Designing a minibinder against a LysR family regulator

The binder covers a largely hydrophobic surface of helices, loops and an exposed strand edge on a DNA-binding LysR family transcriptional regulator from Alphaproteobacteria. It has 63 residues and meets this surface mainly through its first helix and first strand.

Target sequence: MIALAIGPPLRVAVVATPGYLNDHPAPMEPADLTAHRCVAYGDAHGDLSPWSFERDGRAVTVTPGRGPVFNDGDLLVAAALEGFGILYILEDLVAAPIADGRLTRLLEPWCEPFAGYHLYYADRRGTAAFELFKETLRESRAV

Starting binder: SNSILDLYIERLIKKIREVVKEAIKIDPDFDIPIVFVVVFNGNLYIWEETFSAEEIKKELEEE

Structure prediction before any mutation:
């Protein structure tokens, strides 16, 4: 069995539009999120999973303020871009709108990196196809 | 499971699928079962996916 770390450490991003923040002052710490409208990932029942943060080795969990709930990443990002509220999501899923200023990053000191995905697959006697798979997979792990 | 990690695994699966498509060009019967694991906030998250030539060929025919 082969184990491979894939991609860099993961990080959460907390984001909102500048327009939302003009009307709702930015949170200064995770606890402030209880007073904000938050775009949350969840099931059809609307139950909210607590949002987890860590700073200086201290873990903090908060219940985000009530807002729209989706179980689809594209809908979550679309809602955040429309200014519906603050979104808590994996950084990679909002990298482009952060980079071009459509979303403002919040609470960054509380969003420490954590260990990313590990893949496990069985080793095989080398065929050209399996060797290509292994080599290409290893080259992809920086993503 | 209602983890934001579920959202990222879909992107990762798509990426691995592209790697497998290249291997299938060399061996049309290439298949690879893969287990994905993350530990986050004290919990273990596991996803299983088998990347098979049959499943990928079927997907290409629908395009």
């Amino acid at each position: 069995m082969i184990a491979l770390a894939i991609g860099p450490p993961l990080r959460v991003a907390v984001v909102a539009t500048p327009g939302y923040l003009n009307d709702h002052p930015a949170p200064m710490e995770p606890a402030d999120l209880t007073a904000h409208r938050c775009v949350a990932y969840g099931d059809a029942h609307g139950d909210l999973s607590p949002w987890s943060f860590e700073r200086d080795g201290r873990a903090v969990t908060v219940t985000p303020g009530r807002g729209p709930v989706f179980n689809d990443g594209d809908l979550l990002v679309a809602a955040a871009l429309e200014g519906f509220g603050i979104l808590y999501i994996l950084e990679d899923l909002v990298a482009a709108p952060i980079a071009d200023g459509r979303l403002t990053r919040l609470l960054e000191p509380w969003c420490e990196p954590f260990a990313g995905y590990h893949l496990y697959y069985a080793d095989r006697r080398g065929t050209a196809a399996f060797e290509l798979f292994k080599e290409t997979l290893r080259e992809s792990r920086a993503v | 499971s209602n983890s934001i990690l579920d959202l990222y695994i879909e992107r990762l699966i798509k990426k691995i699928r592209e790697v497998v498509k290249e291997a299938i060009k060399i061996d049309p019967d290439f298949d690879i079962p893969i287990v994905f694991v993350v530990v986050f906030n004290g919990n273990l998250y596991i996803w299983e996916e088998t990347f098979s030539a049959e499943e990928i060929k079927k997907e290409l025919e629908e395009e």

All structures and binding effects here are computed predictions, and experiments might show something different. Each candidate edits the baseline, the best binder so far, and its edits carry forward only if it becomes the new baseline.

What happens with A23->Y + F40->I, where helix residue A23 touches target A129 and strand residue F40 touches target F114? Predicted binding is much weaker, and no reliable complex emerges. Tyrosine may be too large for the space beside target A129, though either edit could be responsible.

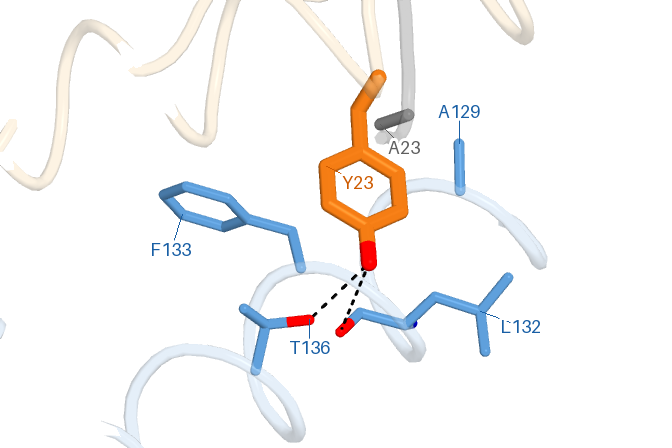
A23->Y, with the old side chain gray, the new one orange, and target A129, L132, F133 and T136 blue. In every panel, a dashed line is a polar contact in that particular model; some don't hold up in repeat predictions, and the text doesn't count them.

How does L5->V + L12->F fare, given that helix residue L5 contacts target L90 and F114, and L12 contacts target Y117? Predicted binding is about unchanged, so the baseline stays. Valine keeps a backbone hydrogen bond to target Y117 but loses the hydrophobic contacts, while phenylalanine adds target I6. Loss and gain may cancel.

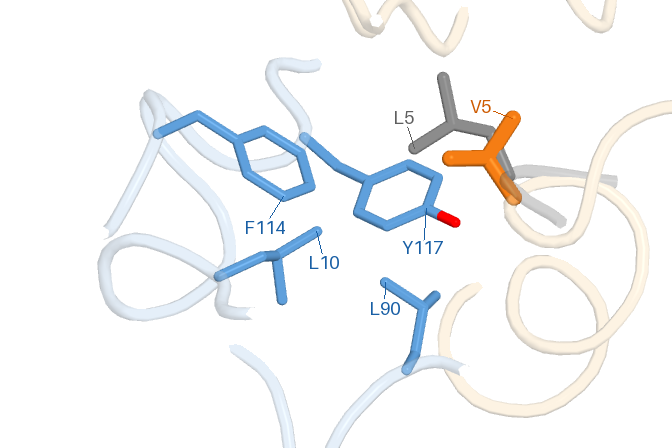
L5->V beside target L10, L90, F114 and Y117.

Binder I4 nestles against target Y88, I89 and L90, and strand residue F36 against target L119; what does I4->Y + F36->S do? This candidate is expected to be a much weaker binder. Tyrosine hydrogen-bonds to target Y41 and W51 but leaves L90, and serine trades target L119 for Y117. The new bonds probably cannot repay the lost hydrophobic burial.

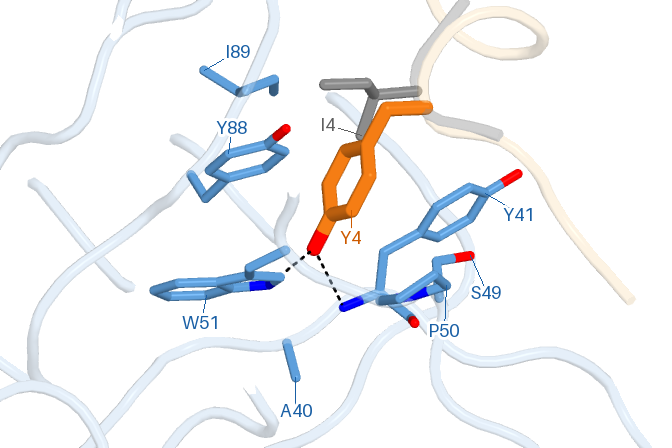
I4->Y among target Y41, W51, Y88 and I89.

What about L7->K + R11->K + V19->A + A23->P, all in the helix? L7 contacts target Y41, G73, I89 and L93, R11 grazes target D92 and L93, V19 meets target F133 and T136, and A23 meets target A129. Predicted binding is far weaker, with no dependable placement of the binder. Proline may break the helix, and lysine at position 7 may bury a charge.

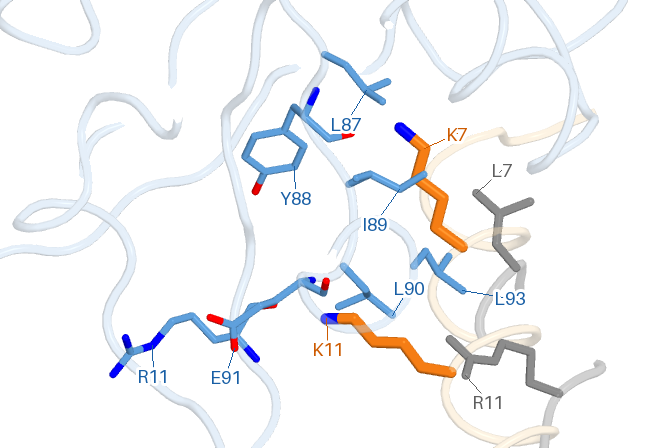
L7->K + R11->K, laid onto the earlier design's pose, near target I89, L90 and L93.

In the binder's strand, V37 pairs with target H118 and touches Y120, while F40 touches target F114; what comes of V37->M + F40->H? The candidate is predicted to bind more tightly and becomes the baseline. Both positions keep their partners, so the contacts do not explain the gain.

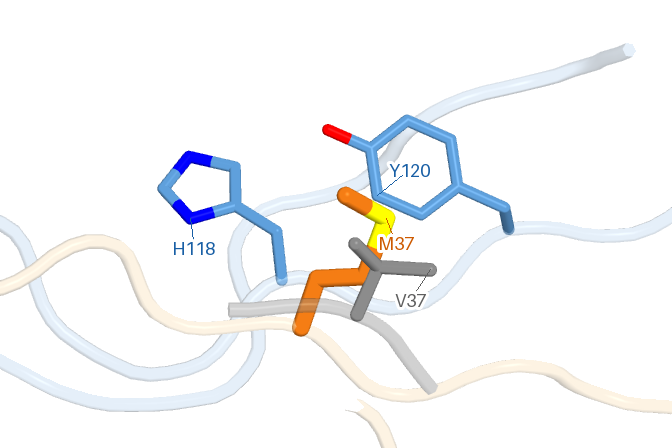
V37->M beside target H118 and Y120.

How does L12->T + F30->L compare, with L12 lying against target I6 and Y117, and loop residue F30 against target A129, F130 and F133? It is predicted to bind much more weakly. Threonine only grazes its partners and leucine makes no lasting contact, suggesting that the smaller side chains leave hydrophobic surface uncovered.

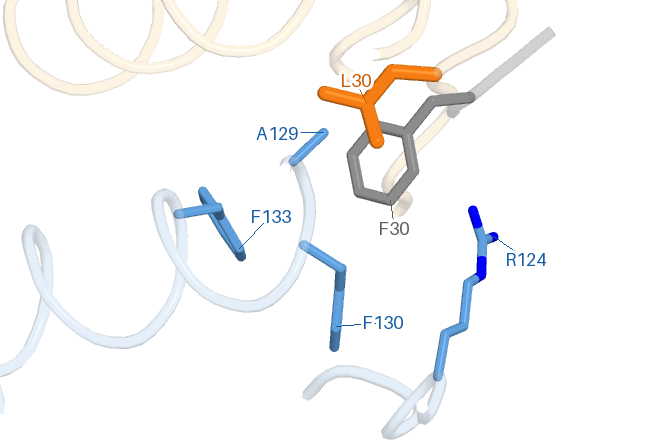
F30->L near target A129, F130 and F133.

What follows from L12->Y + I34->V, where L12 meets target I6 and Y117, and strand residue I34 meets target L119 and F133? Predicted binding is stronger, and both edits carry forward. Tyrosine adds target G7, valine keeps only target L119, and binder F36 gains target I6. Fuller coverage of that target loop may help, although neither edit is tested alone.

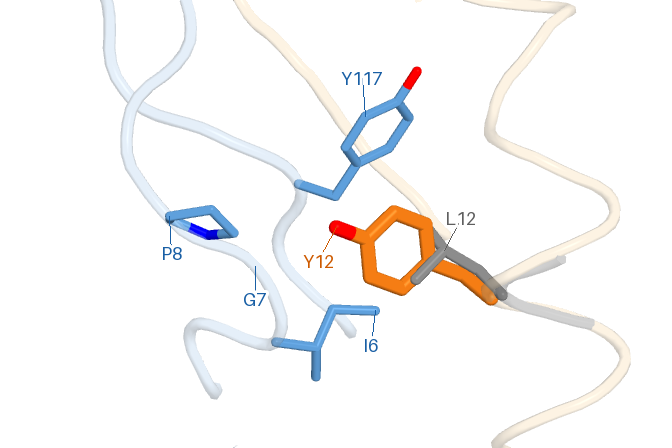
L12->Y beside target I6, G7, P8 and Y117.

What does D6->A + Y12->F + I26->L + F36->H do? Beforehand, D6 touches target Y41, Y12 target I6, G7 and Y117, I26 target A128, A129 and L132, and F36 target I6 and L119. A much weaker binder is expected, and its position is uncertain. Polar histidine may suit that hydrophobic site poorly, but the edits cannot be separated.

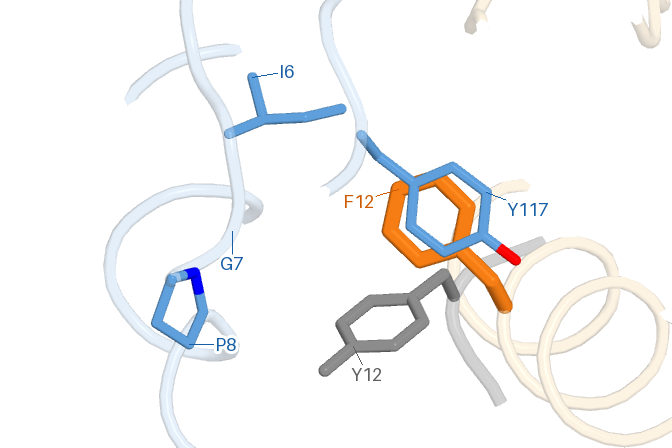
Y12->F near target I6, G7, P8 and Y117.

And K15->R + V19->A + I26->V + F30->Y? K15 hydrogen-bonds to target S140, while V19, I26 and F30 line the target helix from A128 to L137. Predicted binding is much weaker. Arginine adds hydrogen bonds to the target backbone, valine loses target L132, and the other two keep their partners. Binder F36 also loses target I6, so poorer packing may outweigh the added bonds.

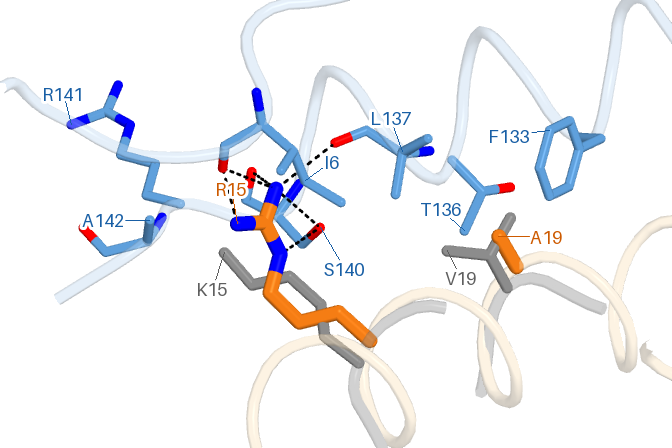
K15->R + V19->A with target I6, F133, L137 and S140.

What is the effect of S1->R + L5->I + K15->S + V20->A? S1 grazes target S49, L5 contacts target F114 and Y117, K15 bonds to target S140, and V20 touches target F133. The candidate is predicted to bind far more weakly. Isoleucine preserves leucine's contacts, but arginine and serine hold none and alanine scarcely reaches target F133. Shortening positions 15 and 20 is a plausible cause.

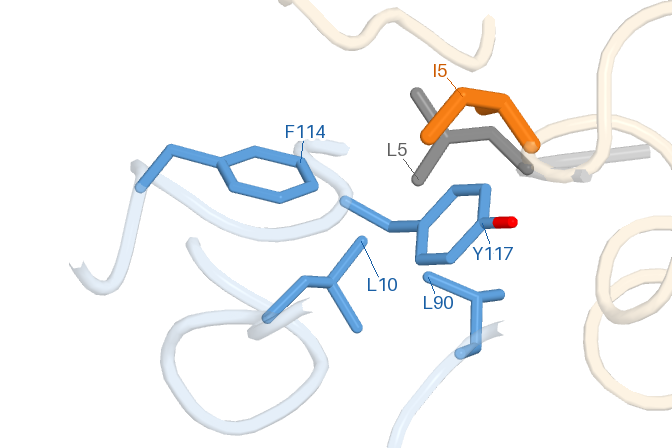
L5->I beside target L10, L90, F114 and Y117.

Binder Y12 covers target I6, G7 and Y117, and N43, in the second strand, brushes target S52; how does Y12->N + N43->D fare? Predicted binding is weaker. Asparagine retains only target Y117 and aspartate has no stable partner, so losing the ring's coverage is the likelier cost.

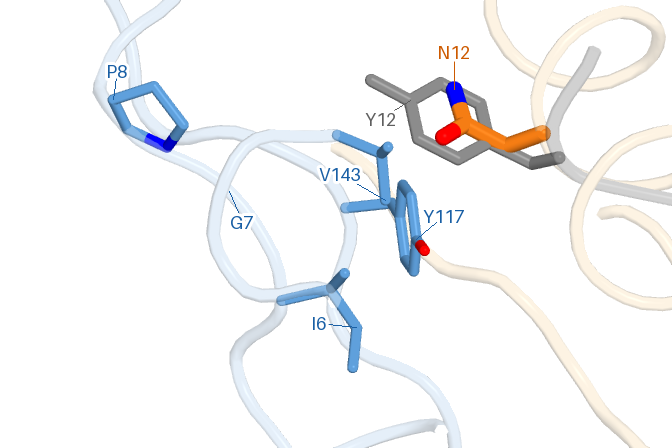
Y12->N near target I6, G7 and Y117.

What about the strand edits I32->E + H40->W, where I32 contacts target Y121 and F133, and H40 target F114? This is expected to be a much weaker binder. Tryptophan adds target V12 and Y88, while glutamate exchanges its position's partners for target F130. A charge among aromatic rings probably costs more than tryptophan could return.

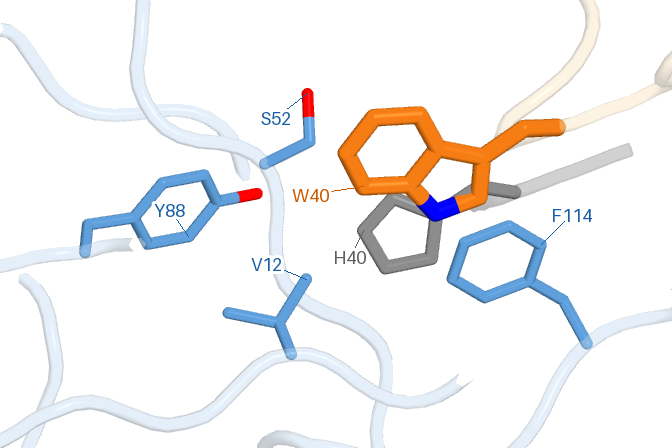
H40->W among target V12, S52, Y88 and F114.

With I4 against target Y88, I89 and L90, and F30 against target A129, F130 and F133, what does I4->H + F30->V bring? Predicted binding is far weaker. Histidine keeps those partners and adds target Y41, whereas valine only skims target T127 and A129. As with F30->L, the missing ring may matter.

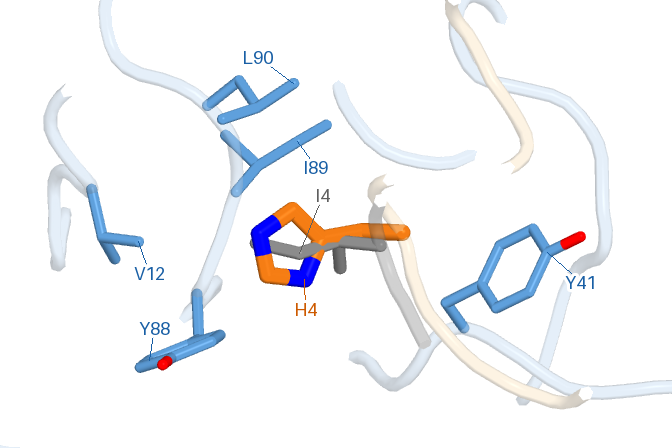
I4->H beside target Y41, Y88, I89 and L90.

How does L7->Q + I26->N turn out, when L7 meets target Y41, G73 and I89, and I26 meets target A128, A129 and L132? It is predicted to bind much more weakly. Glutamine bonds to the backbone of target G73 but loses I89, and asparagine disengages. Hydrophobic anchoring near the ends of the binder's helix seems important.

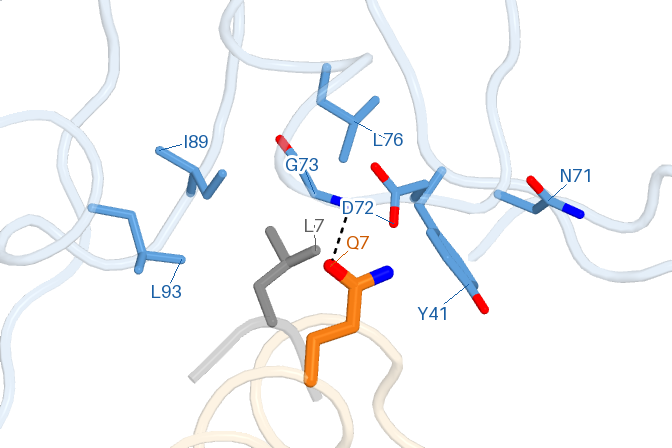
L7->Q among target Y41, D72, G73 and I89.

What results from N2->H + Y12->K? Loop residue N2 lies along target Y41 to D43 and hydrogen-bonds to target D47 and S49, while Y12 covers target I6, G7 and Y117. A weaker binder is expected. Histidine loses the bond to target D47, and lysine exchanges target G7 and Y117 for V143. Either loss could contribute.

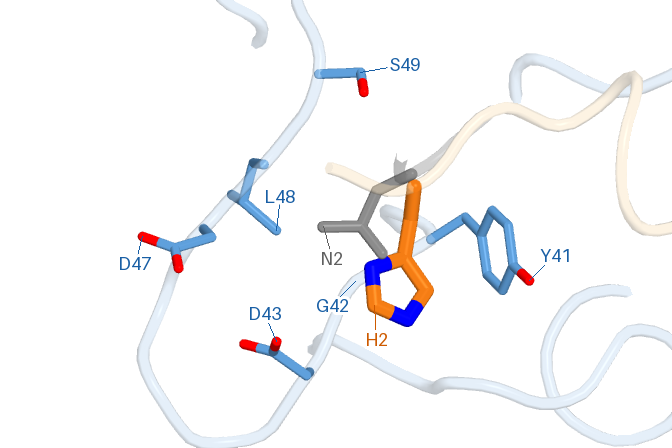
N2->H near target Y41, D43, D47 and S49.

Binder D31 bonds through its backbone to target R124, and loop residue N41 bonds to target S52 and touches F53; what does D31->E + N41->L do? Predicted binding stays about level, and the baseline stands. Glutamate keeps the backbone bond, while leucine rests along target S52, F53 and E54, perhaps offsetting the lost hydrogen bond.

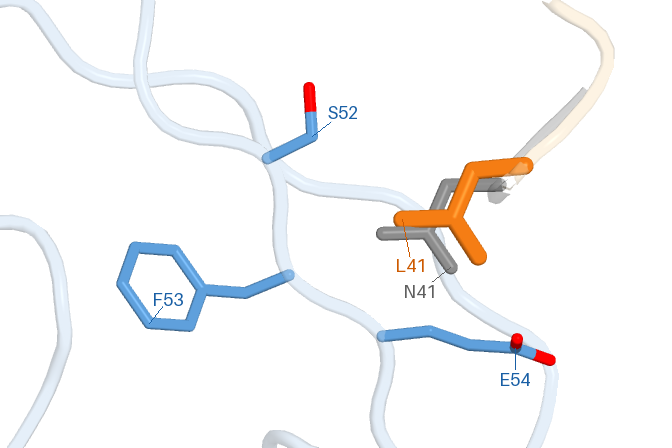
N41->L beside target S52, F53 and E54.

What happens with Y8->T + K15->I + I16->V + E18->K in the helix? Y8 contacts target L10, L90, L93 and Y117 and bonds to target D92, K15 bonds to target S140, I16 touches target L119, and E18 has no lasting partner. The candidate is predicted to bind more tightly and becomes the baseline. Threonine keeps target L90 and L93 and hydrogen-bonds to Y117, isoleucine touches target S140, valine adds target F133, and lysine stays free. Binder R11 gains a salt bridge to target D92, possibly given room by the smaller threonine, but no single edit can be credited.

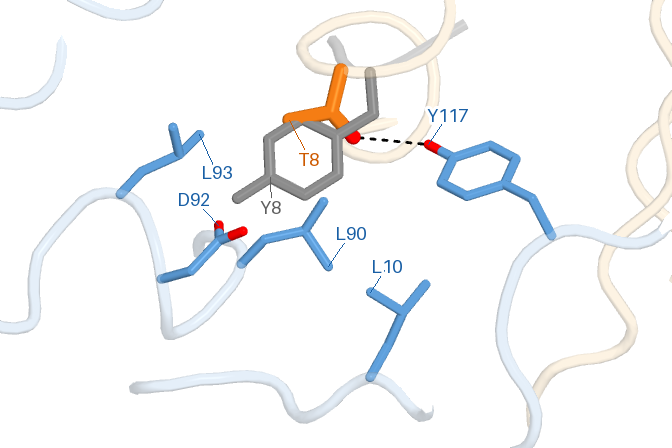
Y8->T among target L90, D92, L93 and Y117.

How does I9->T + V19->H compare, where helix residue I9 touches target Y117, and V19 target F133, T136 and L137? Predicted binding is weaker. Threonine hydrogen-bonds to target Y117 and histidine to target T136 and S140, while binder I15 loses target S140. These bonds may not repay the cost of stripping water from polar groups.

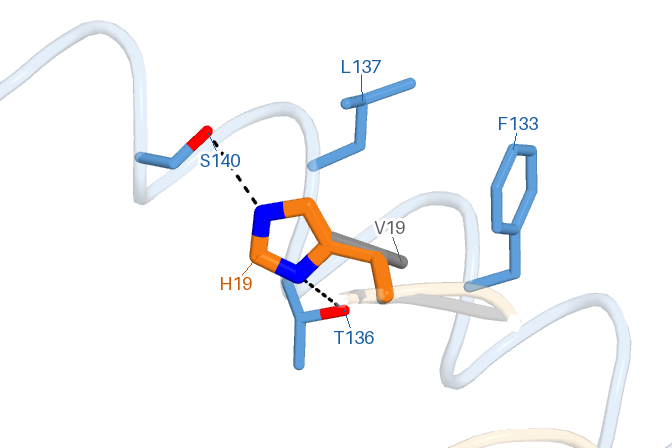
V19->H beside target F133, T136, L137 and S140.

What comes of N2->P + V19->A? N2 touches target Y41 and G42 and bonds to target D47 and S49, while V19 meets target F133, T136 and L137. Predicted binding is essentially the same, so neither edit is kept. Proline loses the hydrogen bonds but touches more of the target loop, and binder I4 now bonds to target S49, which may compensate. Alanine keeps valine's partners.

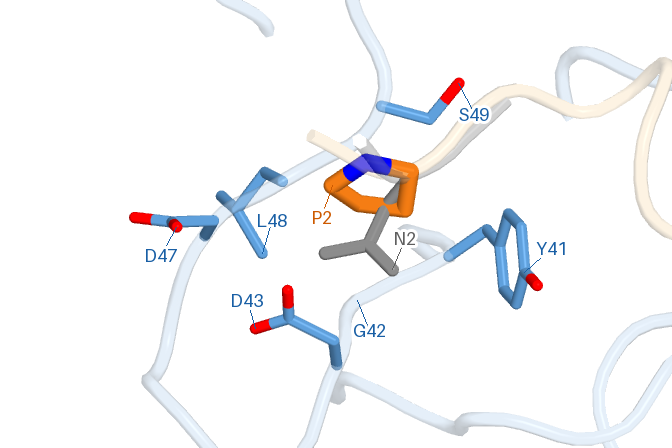
N2->P near target Y41, D47, L48 and S49.

The best design overall combines Y8->T + L12->Y + K15->I + I16->V + E18->K + I34->V + V37->M + F40->H and is predicted to bind much more tightly than the starting binder.

Final binder: SNSILDLTIERYIKIVRKVVKEAIKIDPDFDIPVVFMVVHNGNLYIWEETFSAEEIKKELEEE

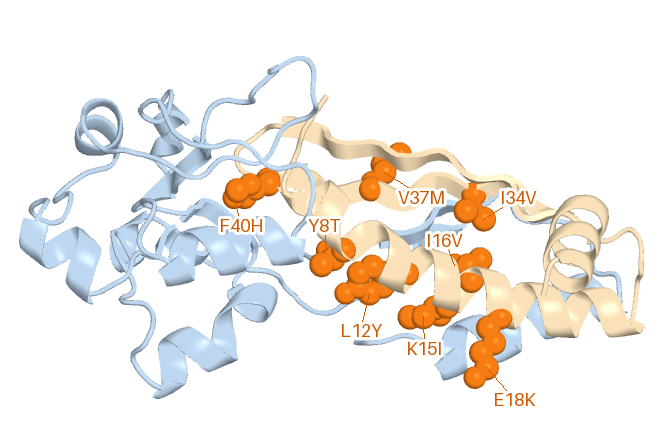
The final complex, with the target pale blue, the binder pale orange and the side chains that differ from the start as orange spheres.

The predictions favor a hydrophobic helix face beside a strand whose backbone pairs, at binder positions 35 and 37, with target Y120 and H118. Because edits came in groups, preferences at single positions are inferences. Binder I4 and L7 suit the patch around target I89, while binder V20, I26, I32 and an aromatic F30 suit the helix bearing target A129 and F133. A hydrophobic ring at binder position 36 covers target L119, and tyrosine at 12 spans target I6, G7 and Y117. The favored combination also has threonine at 8, aliphatic residues at 15 and 16, and binder R11 paired with target D92.

Binder positions 2, 31 and 41 tolerate some change, and 19 accepts valine or alanine. The predictions argue against tyrosine or proline at 23, against shrinking 12, 30 or 36, and against charged or polar replacements for the hydrophobic anchors, even when they add hydrogen bonds.